The binder covers a patch of an exonuclease domain-containing protein from Bdellovibrionota, formed by a strand and its adjoining loop, a helix-and-loop stretch bearing a tryptophan, and a separate, largely polar helical edge. The binder is a nanobody of 121 residues, numbered sequentially rather than by an antibody scheme.

Target: MKYLSFDIEATGLAENDYLIEFGMVPFCSETGEIAHHLEKNWYVKCPSFEELKPRLDKWVIDHNKELIDKAHNEGEELNQFKILLETYLNDPEVTEYFQKTERNKIVLFGKSLNAIDLPFMNRDLGWNFMREHFHHQVLDLSSVVMSMCDMKLLPDSCQSGSGLMKHFKMGDVAHTALADAVNTADLYLKVMKSAKKS

Starting nanobody: EVQLVESGGGLVQAGGSLRLSCAASGRTAIVDAMGWFRQAPGKERTFVARIELVEGNTYYADSVKGRFTISRDNAKNTVYLQMNSLKPEDTAIYYCAAALDYRYLRNAQYWGQGTQVTVSS

Structure prediction before any mutation:
């Protein structure tokens, strides 16, 4: 099956936090190929680091200042980001890849989407945008891994994001939403390959 | 769900020590990081310490660095906060937090009810 892997970066996970980076890449679970020629990454405008700092997590302050500065200075206004994303989703090369129609919508793929990514997507793009372009079902790697752990096909330590990365020796967490979207797709392909061999 | 229960709070003299415990139960394997926040009367809740449960990396607020140590016992699903050289300004309710993403502990999905620490001068 063909999926759109995506990841976001944000200032935090509160309702009033900002989406600041969006990265995506199509991939095919059947062939194991990641369509790098169709990948995209955008920064989304947020308030300045100094304005945000009192509400930021210590980790975000220590590690994501450059990302926040880039989003603030160079990020797309939210309405422009929405236009750019819609243009991509309607691009003939993308629609041909997914065979996208009104009855065959793009399946989103990611990790912990209900807790992290989808709240921002629904808030910032809106319900009608999401239903127009995306299938109502998502593939969530966290849910797949949970099922694999229940079947004893993976150790329970894989249920955390960091534990799963460690088990498959994926190296350090990337610093961009696109790199994380690519890594999550690759991780899913490894999990599927592991399950087929058992 | 993940449930967090703090213990070990109490009254202690300045210069003294105290050890807080946070026992996690339920679906604890999904938790990526745990840590401590504190809230003094009339103040906002502030970060104290965190630990990443897979890699073991620890982080501290500047106000407690060198005095407080966060540690874990994975067999008991418990995180500890050893507080040494306590000062009156450490007086607060201490909250345990557990996050699904170690980057966003301030927005953790799971919180304990808190334990009072009072440091007398």
């Amino acid at each position: 099956m063909k999926y759109l892997s995506f990841d976001i970066e944000a200032t935090g996970l509160a309702e009033n936090d900002y989406l600041i980076e969006f990265g995506m890449v199509p991939f095919c679970s059947e062939t194991g190929e990641i369509a790098h020629h169709l990948e995209k990454n955008w920064y989304v405008k947020c308030p300045s680091f100094e304005e945000l700092k009192p509400r930021l997590d210590k980790w975000v302050i220590d590690h994501n200042k450059e990302l926040i500065d880039k989003a603030h200075n160079e990020g797309e206004e939210l309405n422009q980001f929405k236009i750019l994303l819609e243009t991509y989703l309607n691009d003939p090369e993308v629609t041909e890849y997914f065979q996208k129609t009104e009855r065959n919508k793009i399946v989103l793929f990611g990790k912990s989407l209900n807790a992290i990514d989808l709240p921002f997507m629904n808030r910032d793009l809106g319900w009608n945008f999401m239903r127009e372009h995306f299938h109502h079902q998502v593939l969530d790697l966290s849910s797949v891994v949970m099922s694999m752990c229940d079947m004893k096909l993976l150790p329970d330590s894989c249920q955390s994001g960091s534990g799963l990365m460690k088990h498959f020796k994926m190296g350090d967490v990337a610093h961009t939403a696109l790199a994380d979207a690519v890594n999550t797709a690759d991780l899913y392909l490894k999990v599927m390959k592991s399950a087929k061999k058992s | 769900e993940v449930q967090l229960v703090e213990s070990g709070g109490g009254l202690v003299q300045a210069g003294g020590s105290l050890r807080l415990s946070c026992a996690a139960s339920g679906r604890t394997a999904i938790v990526d990081a745990m840590g401590w926040f504190r809230q003094a009367p009339g103040k906002e809740r502030t970060f104290v310490a965190r630990i990443e449960l897979v890699e073991g990396n620890t982080y501290y607020a500047d106000s407690v660095k060198g005095r407080f140590t966060i540690s874990r016992d994975n067999a008991k699903n418990t995180v500890y906060l050893q507080m040494n050289s306590l000062k009156p300004e450490d007086t607060a309710i201490y909250y345990c937090a557990a996050a699904l993403d170690y980057r966003y502990l301030r927005n953790a999905q799971y919180w304990g009810q808190g334990t009072q620490v009072t440091v007398s001068s």

Every structure here is a model, and every effect on binding is computed from those models rather than measured. Substitutions are always in the binder, and each mutant is compared with the reference, the best design so far.

## Mutant 1: I30V/D32E/Y59P

Q: In CDR1, I30 grazes target Q159 and S160, and D32 hydrogen-bonds to target S162. In CDR2, Y59 rests against target W59 and H63. What does I30V/D32E/Y59P do?

A: Predicted affinity rises, and this becomes the reference. V30 remains peripheral, P59 meets target K58, and E32 keeps the S162 bonds while adding one to the target's G161 backbone. Binder R106 loses its bond to target L56. Glutamate's longer reach may help, but no substitution can be credited individually.

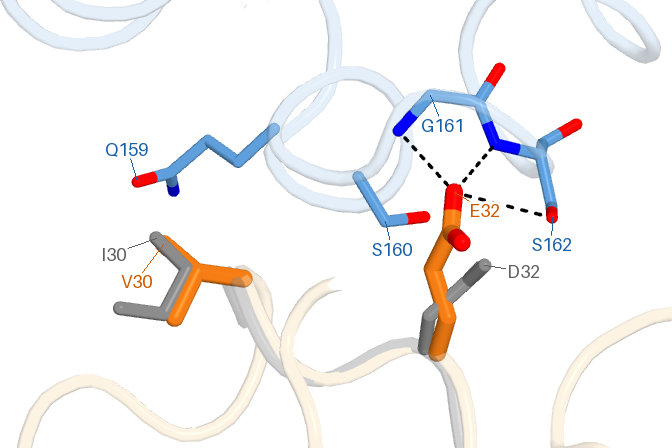
D32E and I30V beside target Q159 to S162, with old side chains gray, new ones orange and target residues blue. In every panel, a dashed line is a polar contact in that particular model; the text goes by what most predictions agree on, which may be fewer bonds.

## Mutant 2: R103F

Q: R103 in CDR3 forms a salt bridge with target E9 and lies against target W59. How does R103F fare?

A: It scores far below the reference, with no reliable placement on the target. Phenylalanine could plausibly lie against tryptophan, but cannot pair with E9's charge.

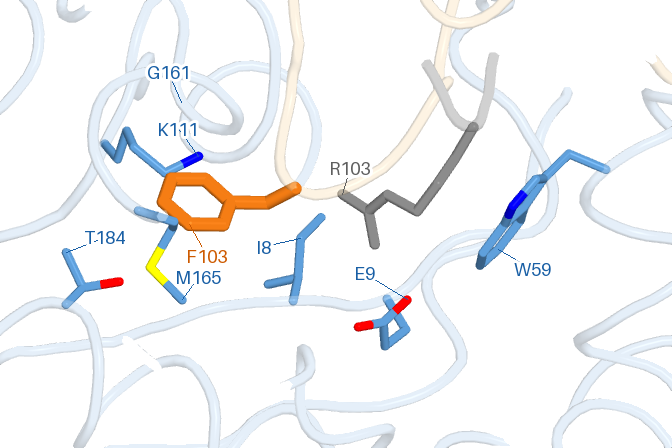
R103F laid onto the earlier pose, near target E9 and W59.

## Mutant 3: V54P/Y102F/R106Y

Q: V54 contacts target S162 and K166, and Y102 contacts target W59. R106 lies along target R55 and D57 and hydrogen-bonds to the target backbone at P54 and R55. What follows from V54P/Y102F/R106Y?

A: Predicted affinity falls. F102 keeps W59, but the new proline only brushes S162, and Y106 contacts target L56 and D57 without arginine's bonds to P54 and R55. Binder E32 trades S162 for a salt bridge with target K111. The lost hydrogen bonds may explain the decline.

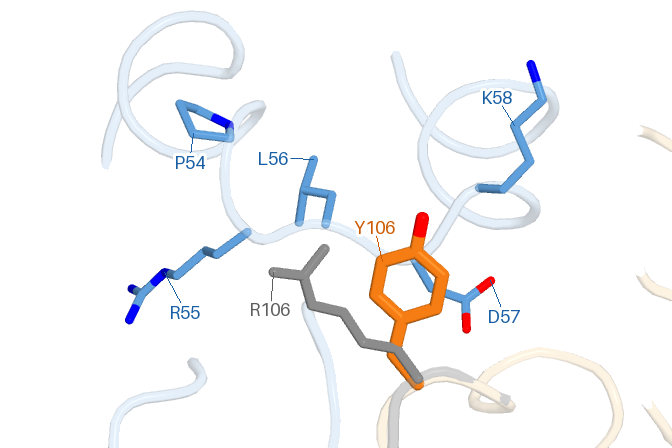
R106Y beside target P54 to K58.

## Mutant 4: R27P/E52I/Y104L

Q: R27 touches target M146, pairs with D150 and hydrogen-bonds to Q159. E52 skims target W59. Y104 bonds to the target's A10 backbone and nestles against G12, L13 and V60. What about R27P/E52I/Y104L?

A: A far weaker binder is expected, and its position is uncertain. Proline and leucine cannot supply the old side chains' polar bonds, although the blame cannot be apportioned.

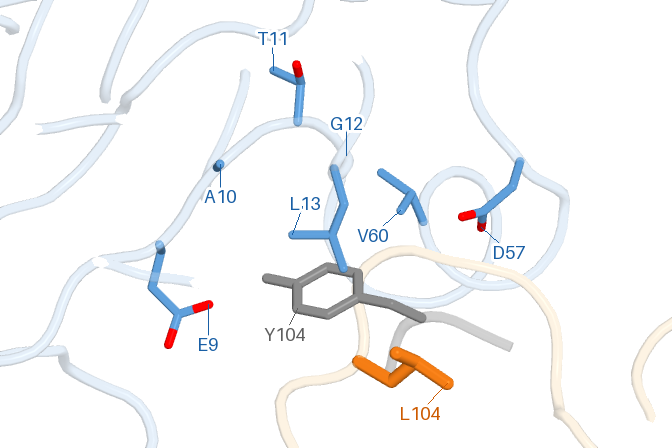
Y104L near target A10, G12, L13 and V60.

## Mutant 5: D101S/R103W/Y104V

Q: D101 touches target I116, while R103 engages target E9 and W59, and Y104 the target's A10 to L13 stretch. What happens with D101S/R103W/Y104V?

A: Predicted affinity falls steeply, and no dependable complex emerges. Losing the arginine's charge and the tyrosine's reach together probably strips CDR3 of its main anchors.

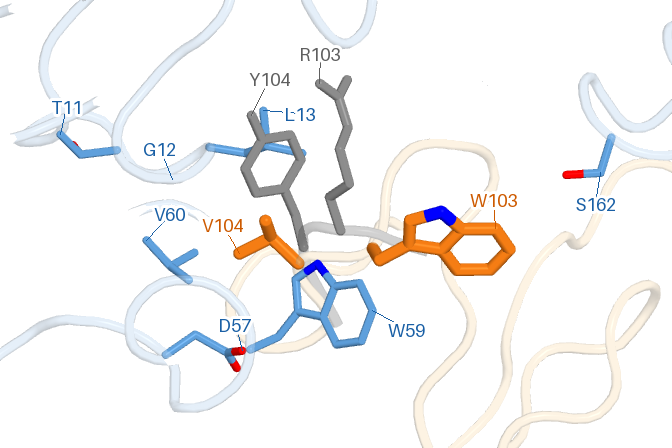
Y104V and R103W near target G12, L13, W59 and V60.

## Mutant 6: R27I/V30I/R106L

Q: R27 engages target M146, D150 and Q159, V30 grazes target Q159 and S160, and R106 bonds to the target's P54 and R55 backbone. Where does R27I/V30I/R106L land?

A: It scores below the reference. I27 only skims Q159, I30 stays peripheral, and L106 retains just target D57, through packing and a backbone bond. Binder P59 also loses target K58. Aliphatic side chains apparently cannot replace the arginines' polar interactions.

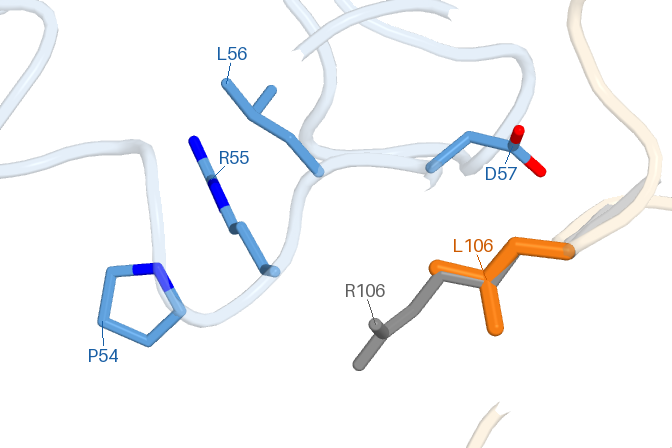
R106L beside target P54 to D57.

## Mutant 7: Y104R

Q: Y104 bonds to target A10 and fits against G12, L13 and V60. What does Y104R do alone?

A: Predicted affinity falls. The pose shifts, with R104 forming salt bridges to target D7, E9 and D180. Binder F37 gains contact with target K58 and W59, but F47 and P59 lose K58, and R50 loses its bridge to target D57. The attractive new charge pairs seem to come at the expense of the wider fit.

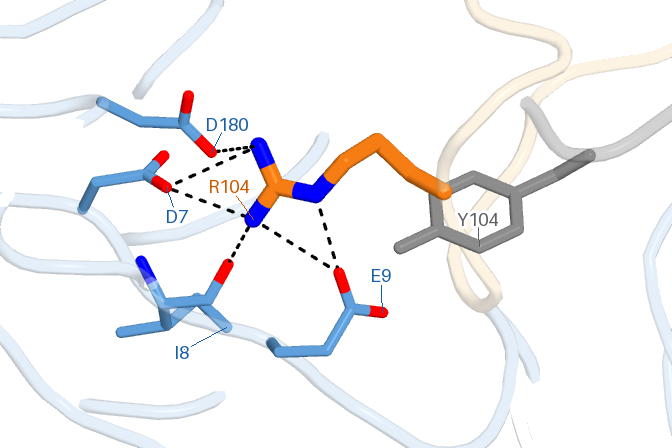
Y104R with target D7, I8, E9 and D180, the old binder laid onto the new pose.

## Mutant 8: R103L/Y104R/L105D

Q: R103 pairs with target E9, Y104 bonds to target A10, and L105's backbone bonds to target D57. How does R103L/Y104R/L105D compare?

A: It scores far below the reference and cannot be placed with confidence. A neighbouring arginine does not rescue this combination, and D105 may also repel D57.

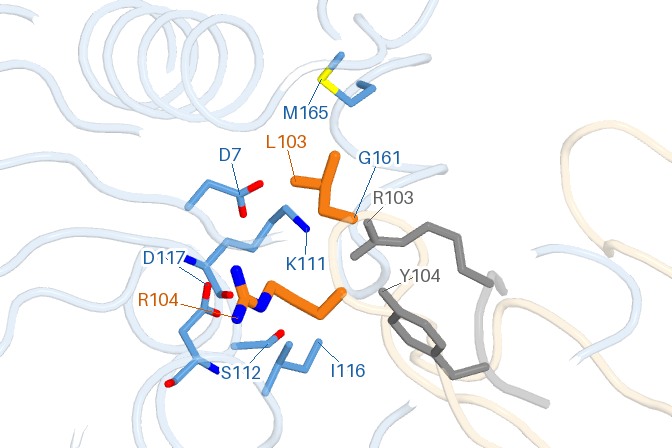
Y104R and R103L laid onto the earlier pose, near target D7, K111 and D117.

## Mutant 9: E32P/R103K/Y104H

Q: E32 bonds to target G161 and S162, R103 to target E9, and Y104 to target A10. What comes of E32P/R103K/Y104H?

A: Predicted affinity falls sharply, leaving no trustworthy pose. Proline cannot make glutamate's bonds, and histidine is shorter than tyrosine. Lysine keeps the positive charge, but this mutant cannot tell us whether it would suffice alone.

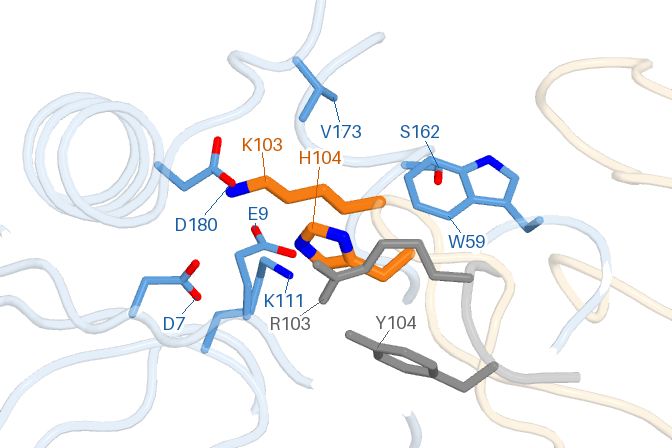
Y104H and R103K laid onto the earlier pose, near target D7, E9 and W59.

## Mutant 10: A29P

Q: A29 sits against target Q159 and shares a backbone hydrogen bond with target S160. What is the effect of A29P?

A: The mutant is expected to bind far more weakly, and the model settles on no clear arrangement. Proline lacks a backbone NH and restricts loop shape, either of which could disrupt the pairing with S160.

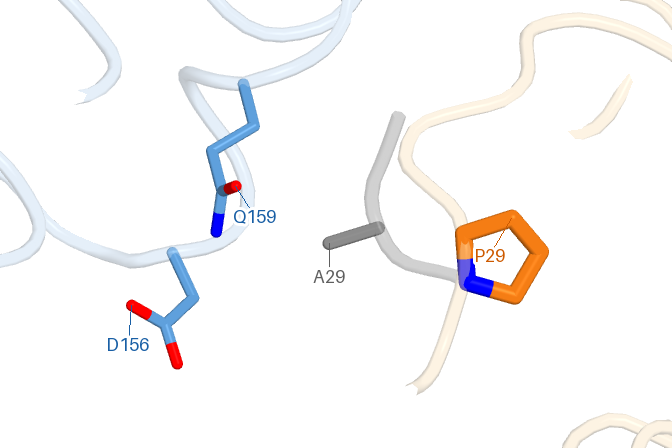
A29P laid onto the earlier pose, beside target D156 and Q159.

## Mutant 11: R103I

Q: R103 spans target E9 and W59. How does R103I fare?

A: Predicted affinity falls a long way, without a credible pose. Branched and aromatic replacements now give the same result, suggesting that hydrophobic bulk cannot stand in for the salt bridge.

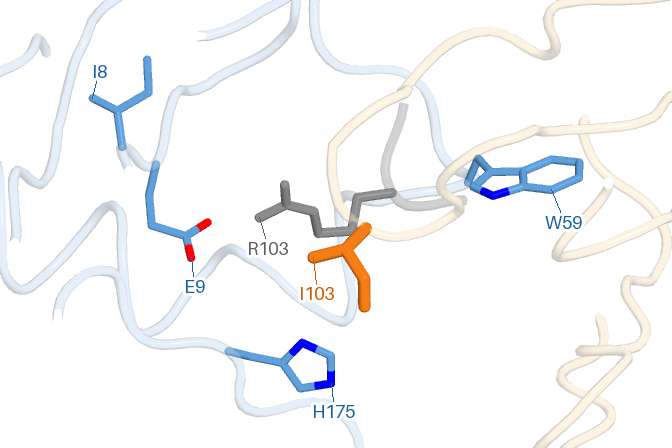
R103I near target I8, E9, W59 and H175.

## Mutant 12: R27I

Q: R27 reaches target M146, D150 and Q159. What does R27I do by itself?

A: A weaker binder is expected. I27 keeps only a glancing contact with Q159, and binder D101 loses target I116. Arginine's length and charge probably both matter, and this substitution may account for some of mutant 6's decline.

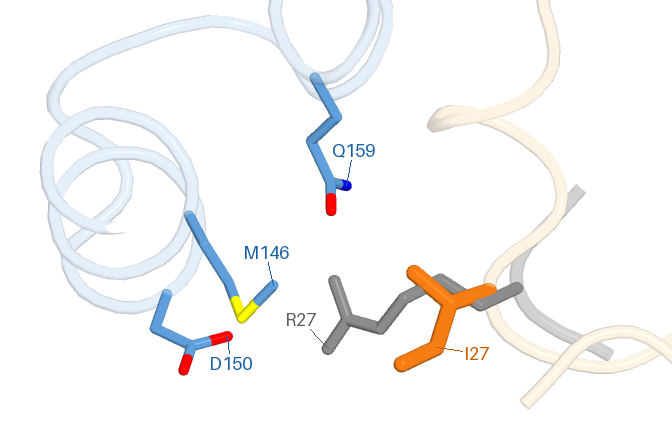
R27I beside target M146, D150 and Q159.

## Mutant 13: E32L

Q: E32 hydrogen-bonds to the target's G161 and S162 backbone and to the serine side chain. What about E32L?

A: It scores far below the reference, and its placement is unresolved. Leucine's side chain accepts no hydrogen bonds, so it likely leaves these polar groups without a partner.

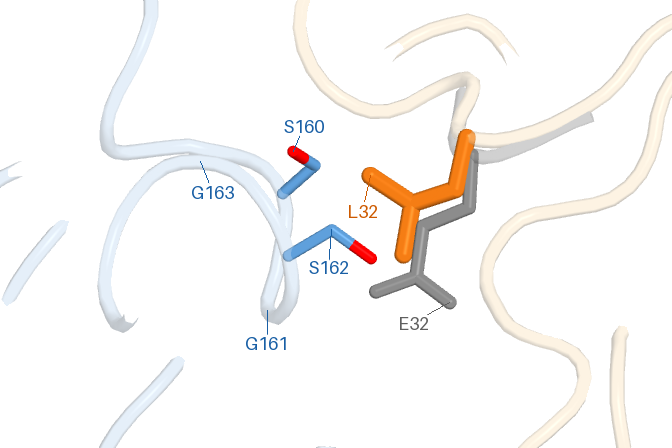
E32L laid onto the earlier pose, beside target S160 to G163.

## Mutant 14: Y102M

Q: Y102 leans against target W59. What happens with Y102M?

A: Predicted affinity rises, making this the reference. M102 still contacts W59, while binder R27 loses target M146 and P59 loses target K58. The contacts do not explain the gain, though flexible methionine may fit the tryptophan more comfortably.

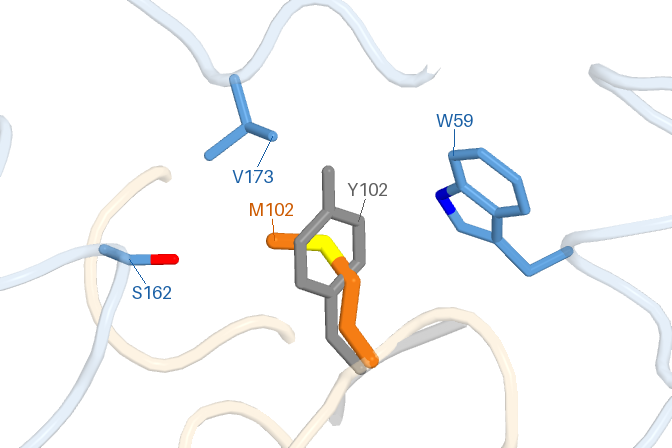
Y102M with target W59, S162 and V173.

## Mutant 15: R50Y

Q: R50 in CDR2 forms a salt bridge with target D57 and touches target W59. How does R50Y compare?

A: It is expected to be a stronger binder and is carried forward. Y50 gives up the bridge but lies against target K58 and W59. Binder P59 regains K58, while N107 loses its bond to the target's L13 backbone. Aromatic packing, perhaps with less repulsion from K58, seems to outweigh the lost charge pair.

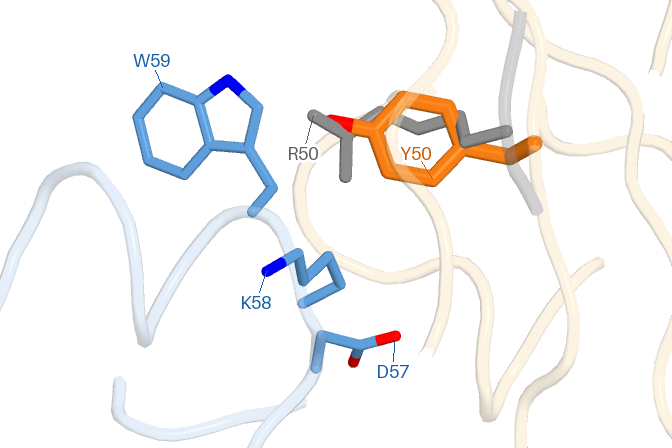
R50Y beside target D57, K58 and W59.

## What this target wants

The best design carries I30V/D32E/R50Y/Y59P/Y102M. Its predicted affinity is far above that of the start, and its interface is modelled with confidence.

Final nanobody: EVQLVESGGGLVQAGGSLRLSCAASGRTAVVEAMGWFRQAPGKERTFVAYIELVEGNTPYADSVKGRFTISRDNAKNTVYLQMNSLKPEDTAIYYCAAALDMRYLRNAQYWGQGTQVTVSS

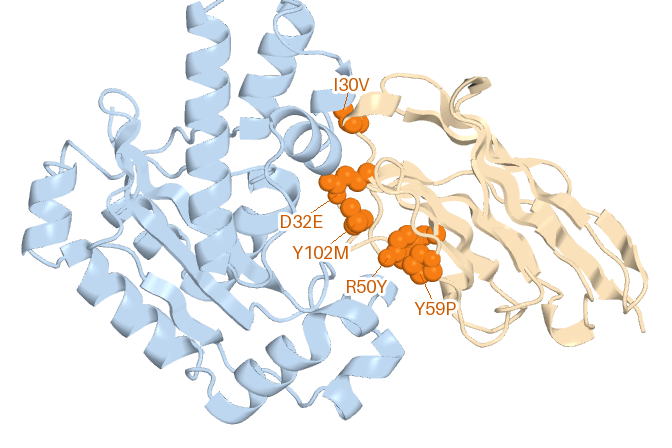
The final complex, with the target pale blue, the binder pale orange and side chains that differ from the start as orange spheres.

The predictions favor a CDR3 anchored by R103, which pairs with target E9, and Y104, which bonds to target A10 and lies against G12 and L13. Arginine also appears preferable at binder 106, along the target backbone from R55 to D57, although it was only replaced in combinations.

In CDR1, they favor arginine at 27 for target D150, alanine at 29 with its backbone free to pair with target S160, and an acidic side chain at 32 for target G161 and S162. Around target K58 and W59, they favor uncharged packing from binder Y50 and M102.

The substitutions to avoid, on these predictions, are proline at 29, hydrophobic replacements at 27, 32 and 103, and arginine at 104, where new salt bridges come with a shifted pose and weaker expected binding.